What N-acetylglutamate synthase asks of a small helical binder

A tryptophan on a strand is the most distinctive residue of this binding site: a broad aromatic surface with greasy, charged and threonine-rich patches around it. The target is N-acetylglutamate synthase from an unclassified Kitasatospora, and the sequence below may be one domain of it. No binding was measured for this account: the structures, like the effects of every edit, are computed.

Target sequence: MNPRHLDYDGRRFHAPDGDRRTVAVYHQQDDLVWGEITGGAIRRGWTAGTRQPDGTLAMGYTFVLTTGEVVCGHTRNTPSLTPDGRIRLQETWHRYGPHPTTGTSTIEEITP

Starting binder, 72 residues: MSEEELLRILREAQEKYYRSPPEEREAVREELRRKLGRIVPSEEAEEILAALSNSPEAFYVLIRQLEREAQQ

The tryptophan is the target's Trp93. In the starting model, Tyr18 on the binder's helix 1 lies against it, while the neighboring Arg19 hydrogen-bonds to the target's Thr101 and Thr102. Arg25 on helix 2 reaches the target's Thr104, and Asn54 on helix 3 meets its Asp19. Helix 4 covers the greasy patch of Phe63, Leu65 and Val71 with Glu57, Tyr60 and Val61, and its Arg64 pairs with the target's Glu69.

Each step below tries one or more edits on the parent sequence, meaning the best design so far.

1. Step 1 places valine in place of Leu62 on the binder's helix 4. Leu62 has no lasting contact with the target. The edited design is more likely to bind, by the model, so Val62 enters the parent sequence. The new residue does not touch the target either. The changes appear elsewhere: the binder's Gln14 gains a hydrogen bond to the target's Arg95, and Tyr60 now rests against that same arginine. The contacts do not show how position 62 would cause this.

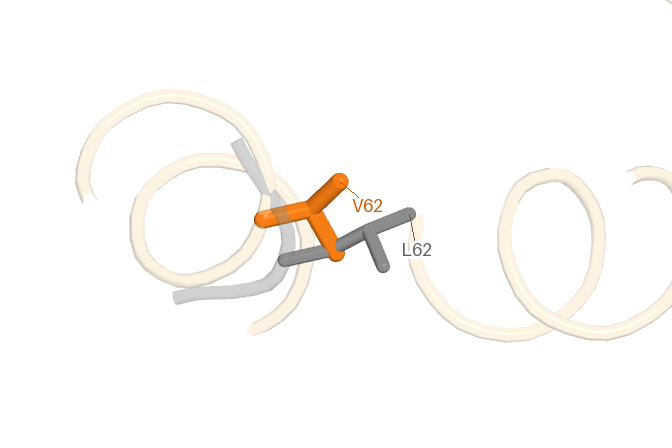
Valine in place of Leu62, with the old side chain in gray and the new one in orange; no target residue is close enough to be drawn. Throughout, dashed lines are the polar contacts of just the one model drawn; the discussion ignores those that don't recur across predictions.

2. Step 2 tries glutamine in place of Arg68, also on helix 4. Arg68 forms a salt bridge with the target's Glu69. The edit is inferior by the score, and the parent sequence keeps its arginine. Gln68 only grazes Glu69, and Gln14 loses its hydrogen bond to Arg95. A likely reason is charge: glutamine is neutral and cannot balance the negative glutamate.

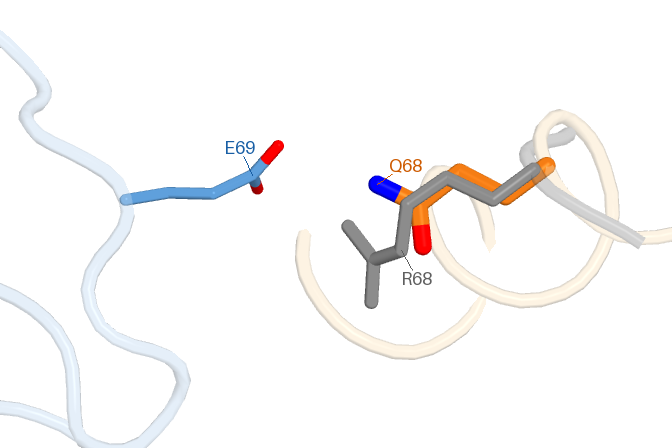
Glutamine in place of Arg68, near the target's Glu69.

3. Step 3 sets glutamine in place of Arg19 on helix 1, where the arginine hydrogen-bonds to the target's Thr102. The predicted effect is close to nil, and the parent sequence stands. Gln19 makes a hydrogen bond to the same threonine. That suggests a polar side chain can serve here without a positive charge, since threonine is itself uncharged.

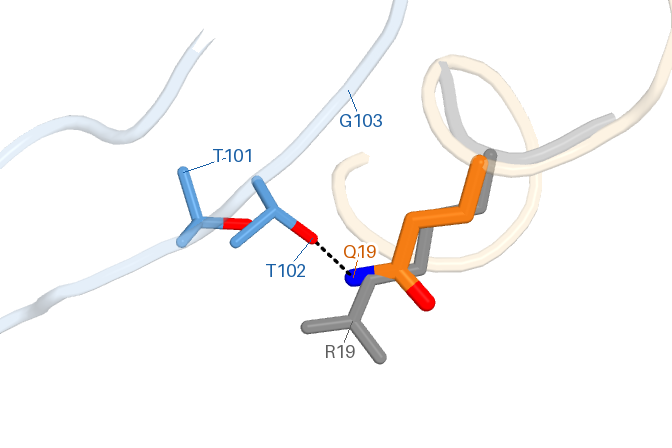
Glutamine in place of Arg19, with the target's Thr101, Thr102 and Gly103.

4. Step 4 swaps in aspartate in place of Glu57 on helix 4. The glutamate lies over the target's Ile42, Phe63 and Leu65. By the model, the edited design is about as likely to bind as before, so Glu57 remains. Asp57, shorter but equally negative, touches the same three residues and adds a salt bridge with the target's Arg95. Meanwhile Gln14 and Tyr60 both lose their contacts with that arginine. The gain and the losses may roughly cancel.

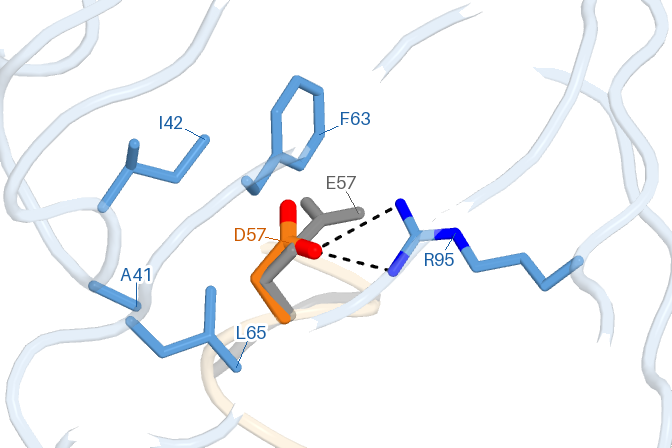
Aspartate in place of Glu57, with the target's Ala41, Ile42, Phe63, Leu65 and Arg95.

5. Step 5 puts isoleucine in place of Val61 on helix 4. The valine nestles against the target's Leu65 and Thr67. With the edit, the design is predicted to bind more tightly, and Ile61 joins the parent sequence. It keeps both neighbors and reaches the target's Ala41 as well, while the backbone of the binder's Pro56 gains a hydrogen bond to Arg95. The larger greasy side chain probably covers more of this nonpolar patch.

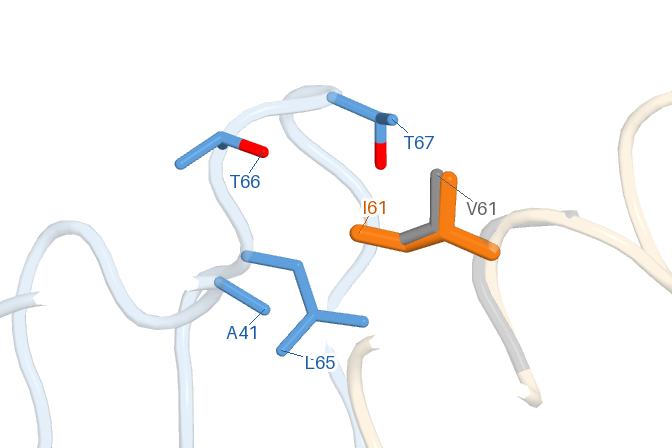
Isoleucine in place of Val61, with the target's Ala41, Leu65, Thr66 and Thr67.

6. Step 6 makes three edits on helix 4: glutamine in place of Glu57, arginine in place of Tyr60 and histidine in place of Arg64. Glu57 covers the target's Ile42, Phe63 and Leu65; Tyr60 lies against Leu65, Val71 and Arg95; Arg64 pairs with Glu69. The set underperforms in silico by a wide margin and is dropped. The model finds no reliable placement for the variant, so its new contacts are unknown. Setting a charged arginine among greasy residues and near the target's Arg95 may hurt, but the three effects cannot be separated.

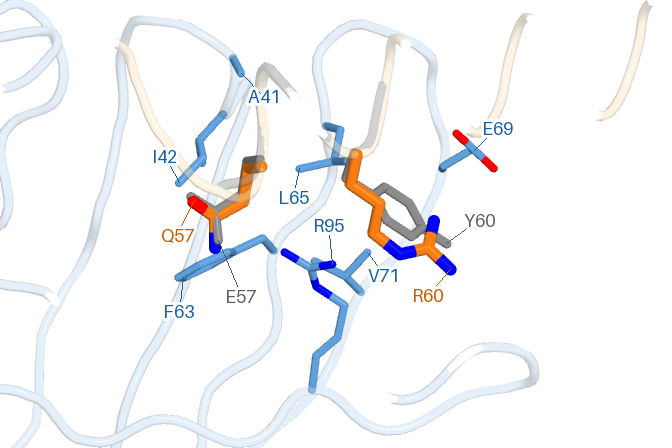
Glutamine in place of Glu57 and arginine in place of Tyr60, laid onto the earlier design's pose, with the target's Ala41, Ile42, Phe63, Leu65, Glu69, Val71 and Arg95.

7. Step 7 tests phenylalanine in place of Tyr18 on helix 1. The tyrosine sits against the target's Trp93, and its backbone hydrogen-bonds to the backbone of Thr104. The score barely moves, and Tyr18 stays in the parent sequence. Phe18 keeps both contacts, although Pro56 loses its backbone hydrogen bond to Arg95. The aromatic ring seems to matter more here than the tyrosine's hydroxyl.

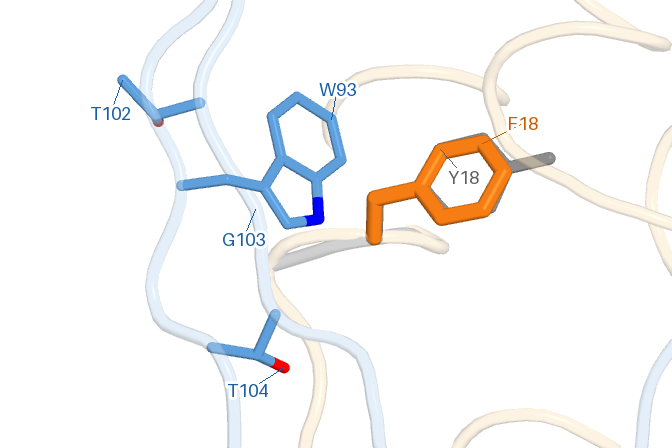
Phenylalanine in place of Tyr18, with the target's Trp93, Thr102, Gly103 and Thr104.

8. Step 8 combines isoleucine in place of Tyr18, serine in place of Tyr60 and tyrosine in place of Glu67. Tyr18 covers the target's Trp93, Tyr60 lies against Leu65, Val71 and Arg95, and Glu67 on helix 4 just brushes His99. Together the edits are predicted to bind far more weakly, so none is kept. No trustworthy pose emerges to show what the new side chains do. The loss of two aromatic rings from the interface is a plausible cause, though the test does not isolate it.

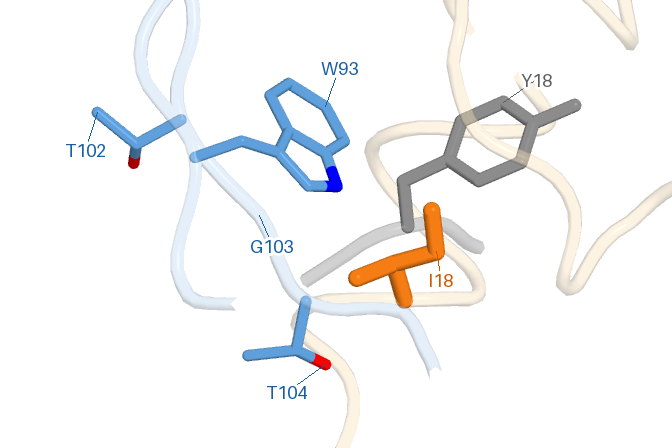
Isoleucine in place of Tyr18, with the target's Trp93, Thr102, Gly103 and Thr104.

9. Step 9 introduces proline in place of Ser53 on helix 3. The serine only skims the target's Asp17 and Gly18. The predicted effect is strongly negative, and the serine is retained. Pro53 skims the same two residues. Elsewhere, Glu57 gains a salt bridge with Arg95, while Pro56 and Tyr60 lose their contacts with it. These shifts do not account for so large a drop; proline's rigid backbone may disturb the binder itself.

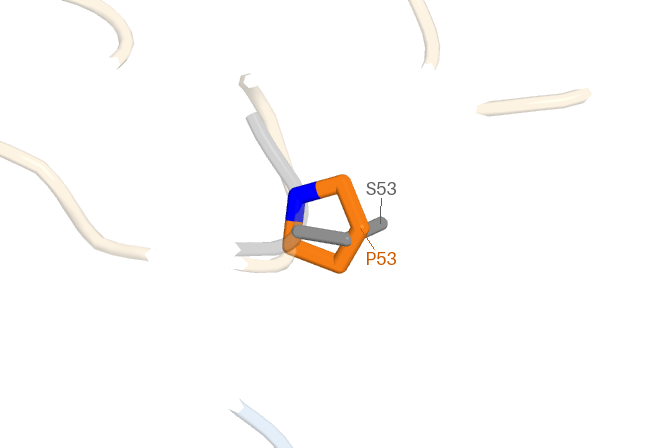
Proline in place of Ser53; no target residue is close enough to be drawn.

10. Step 10 has aspartate in place of Asn54, at the end of helix 3. The asparagine rests against the target's Asp19, and the two backbones share a hydrogen bond. The edited design scores level with its parent, which is left unchanged. Asp54 preserves both contacts but brings a second negative charge close to Asp19. The kept contacts may offset that repulsion.

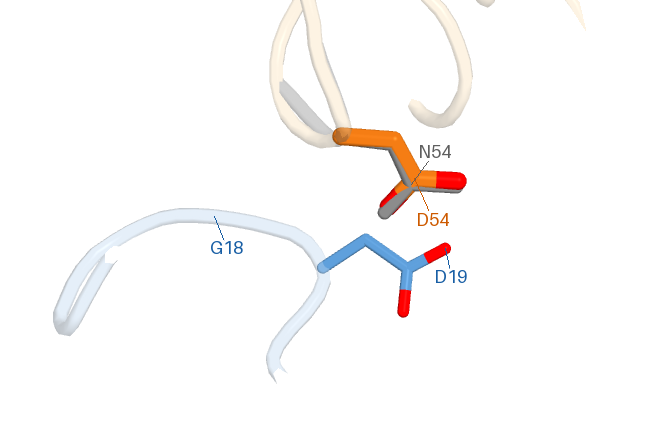
Aspartate in place of Asn54, with the target's Gly18 and Asp19.

11. Step 11 joins asparagine in place of Gln14, serine in place of Arg25 and lysine in place of Arg64. Gln14 lightly touches the target's Arg95 and Thr101; Arg25 hydrogen-bonds to Thr104, including its backbone; Arg64 forms a salt bridge with Glu69. The trio is far less likely to bind, by the model, and the parent sequence is unchanged. The variant's pose is too uncertain to read contacts from. Serine is much shorter than arginine and may not reach Thr104, but the blame cannot be assigned to any one edit.

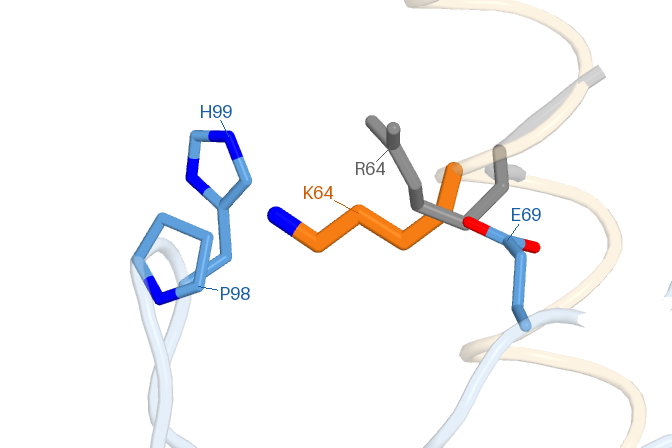
Lysine in place of Arg64, laid onto the earlier design's pose, with the target's Glu69, Pro98 and His99.

12. Step 12 exchanges Ser20, in the loop after helix 1, for alanine in place of Ser20. The serine makes only slight contact with the target's Thr104. In silico the two designs are nearly indistinguishable, and the serine remains. Ala20 makes the same slight contact, so the serine's hydroxyl probably contributes little.

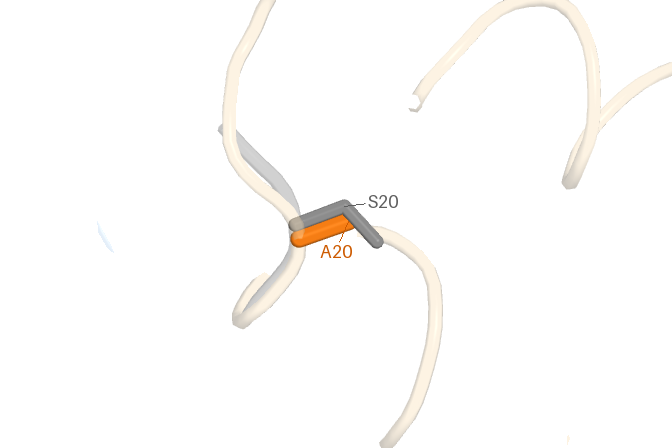
Alanine in place of Ser20; no target residue is close enough to be drawn.

13. Step 13 tries tyrosine in place of Arg64 on helix 4, where the arginine both lies against the target's Glu69 and forms a salt bridge with it. The edited design is predicted to bind more weakly, and Arg64 is kept. Tyr64 still touches Glu69 but has no positive charge to pair with it, which is the likely reason. The binder's Arg68 loses its own salt bridge with Glu69 too, and Pro56 its backbone bond to Arg95. New contacts from Gln14 to Thr101, Glu57 to Arg95 and Tyr60 to Glu69 do not make up the difference.

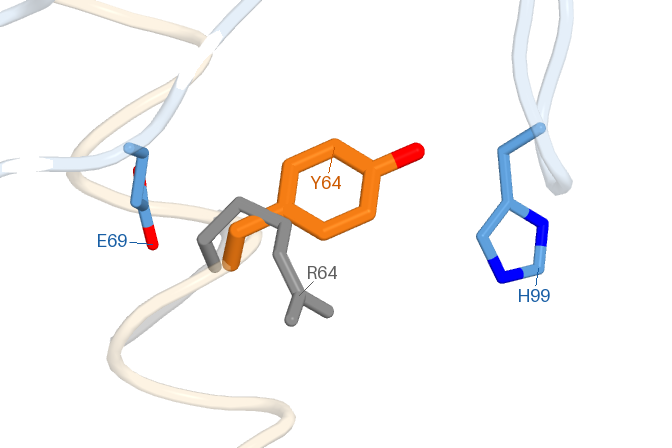
Tyrosine in place of Arg64, with the target's Glu69 and His99.

14. Step 14 returns to position 61, with glutamine in place of Ile61. The isoleucine fits against the target's Ala41, Leu65 and Thr67. The edit is inferior by the score, and heavily so; the parent sequence keeps Ile61. The model cannot place the variant with confidence. Glutamine's polar end is probably a poor match for a largely nonpolar patch.

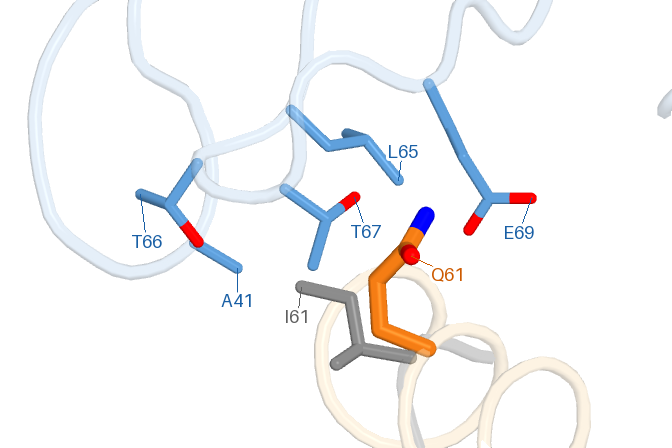
Glutamine in place of Ile61, laid onto the earlier design's pose, with the target's Ala41, Leu65, Thr66, Thr67 and Glu69.

15. Step 15 changes three residues on helix 1: tyrosine in place of Glu3, glutamate in place of Gln14 and lysine in place of Glu15. Glu3 has no lasting contact with the target, Gln14 lightly touches Arg95 and Thr101, and Glu15 hydrogen-bonds to Thr101. The set outperforms its parent in silico, and all three edits are carried forward. Glu14 forms a salt bridge with Arg95, a natural pairing of opposite charges that may help. Lys15 only skims Thr101, to which Arg19 now hydrogen-bonds; Tyr3 stays clear of the target, and Pro56 loses its backbone bond to Arg95. The share of each edit is unknown.

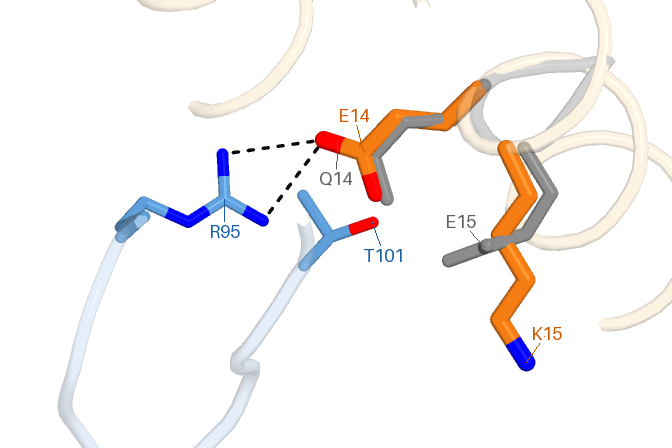
Glutamate in place of Gln14 and lysine in place of Glu15, with the target's Arg95 and Thr101.

16. Step 16 tests arginine in place of Tyr18, alanine in place of Arg19 and alanine in place of Ser20. Tyr18 covers the target's Trp93, Arg19 hydrogen-bonds to Thr101 and Thr102, and Ser20 lightly meets Thr104. The predicted effect is sharply negative, and the parent sequence is retained. No dependable pose is available. Alanine at 20 made little difference alone, so the trouble more likely involves losing the aromatic ring at 18, the polar group at 19, or both.

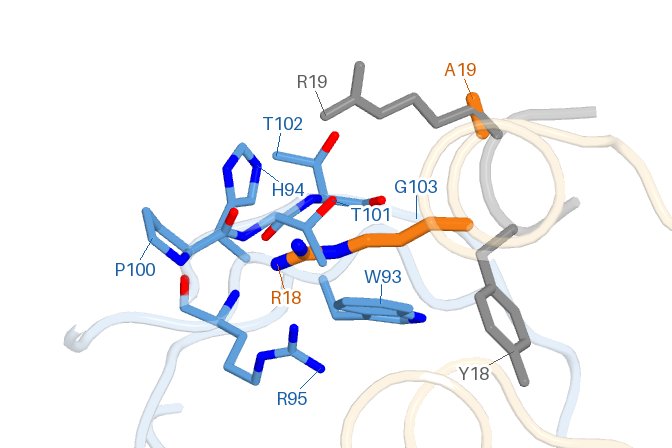
Arginine in place of Tyr18 and alanine in place of Arg19, laid onto the earlier design's pose, with the target's Trp93, His94, Arg95, Pro100, Thr101, Thr102 and Gly103.

The best design is therefore the one from step 15. It carries Tyr3, Glu14, Lys15, Ile61 and Val62, and by the model it is far more likely to bind than the starting binder.

Final binder: MSYEELLRILREAEKKYYRSPPEEREAVREELRRKLGRIVPSEEAEEILAALSNSPEAFYIVIRQLEREAQQ

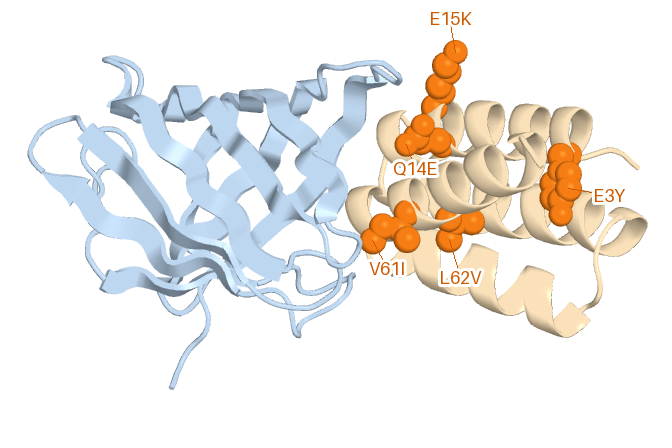
The whole final complex, with the target in pale blue, the binder in pale orange and the side chains that differ from the start as orange spheres.

What does this target want from a binder? The predictions favor a greasy side chain at position 61, against the target's Ala41, Leu65 and Thr67: isoleucine scores above valine, and glutamine far below. Next to that patch, Glu69 calls for positive charge. Arginine is preferred to glutamine at 68 and to tyrosine at 64; histidine and lysine at 64 appeared only within failing groups, so their own effects are unknown.

Facing Trp93, an aromatic residue at 18 looks suitable, with tyrosine and phenylalanine about equal. Isoleucine and arginine there failed only in company. A polar residue at 19 suits the threonines, and arginine or glutamine will do. At 57, glutamate and aspartate score alike. Tyr60 and Arg25 make extensive or well-placed contacts in the final model, but they were changed only alongside other residues, so keeping them is a cautious choice rather than a tested rule.

Opposite Arg95, glutamate at 14 makes sensible charge pairing, though its benefit is not separated from the edits at 3 and 15. Near Asp19, asparagine and aspartate at 54 are equally acceptable to the model. Some lessons lie outside direct contact: valine is favored over leucine at 62, and proline at 53 is best avoided. Above all, the predictions advise against polar intrusion at 61 and against giving up the positive charges that face Glu69.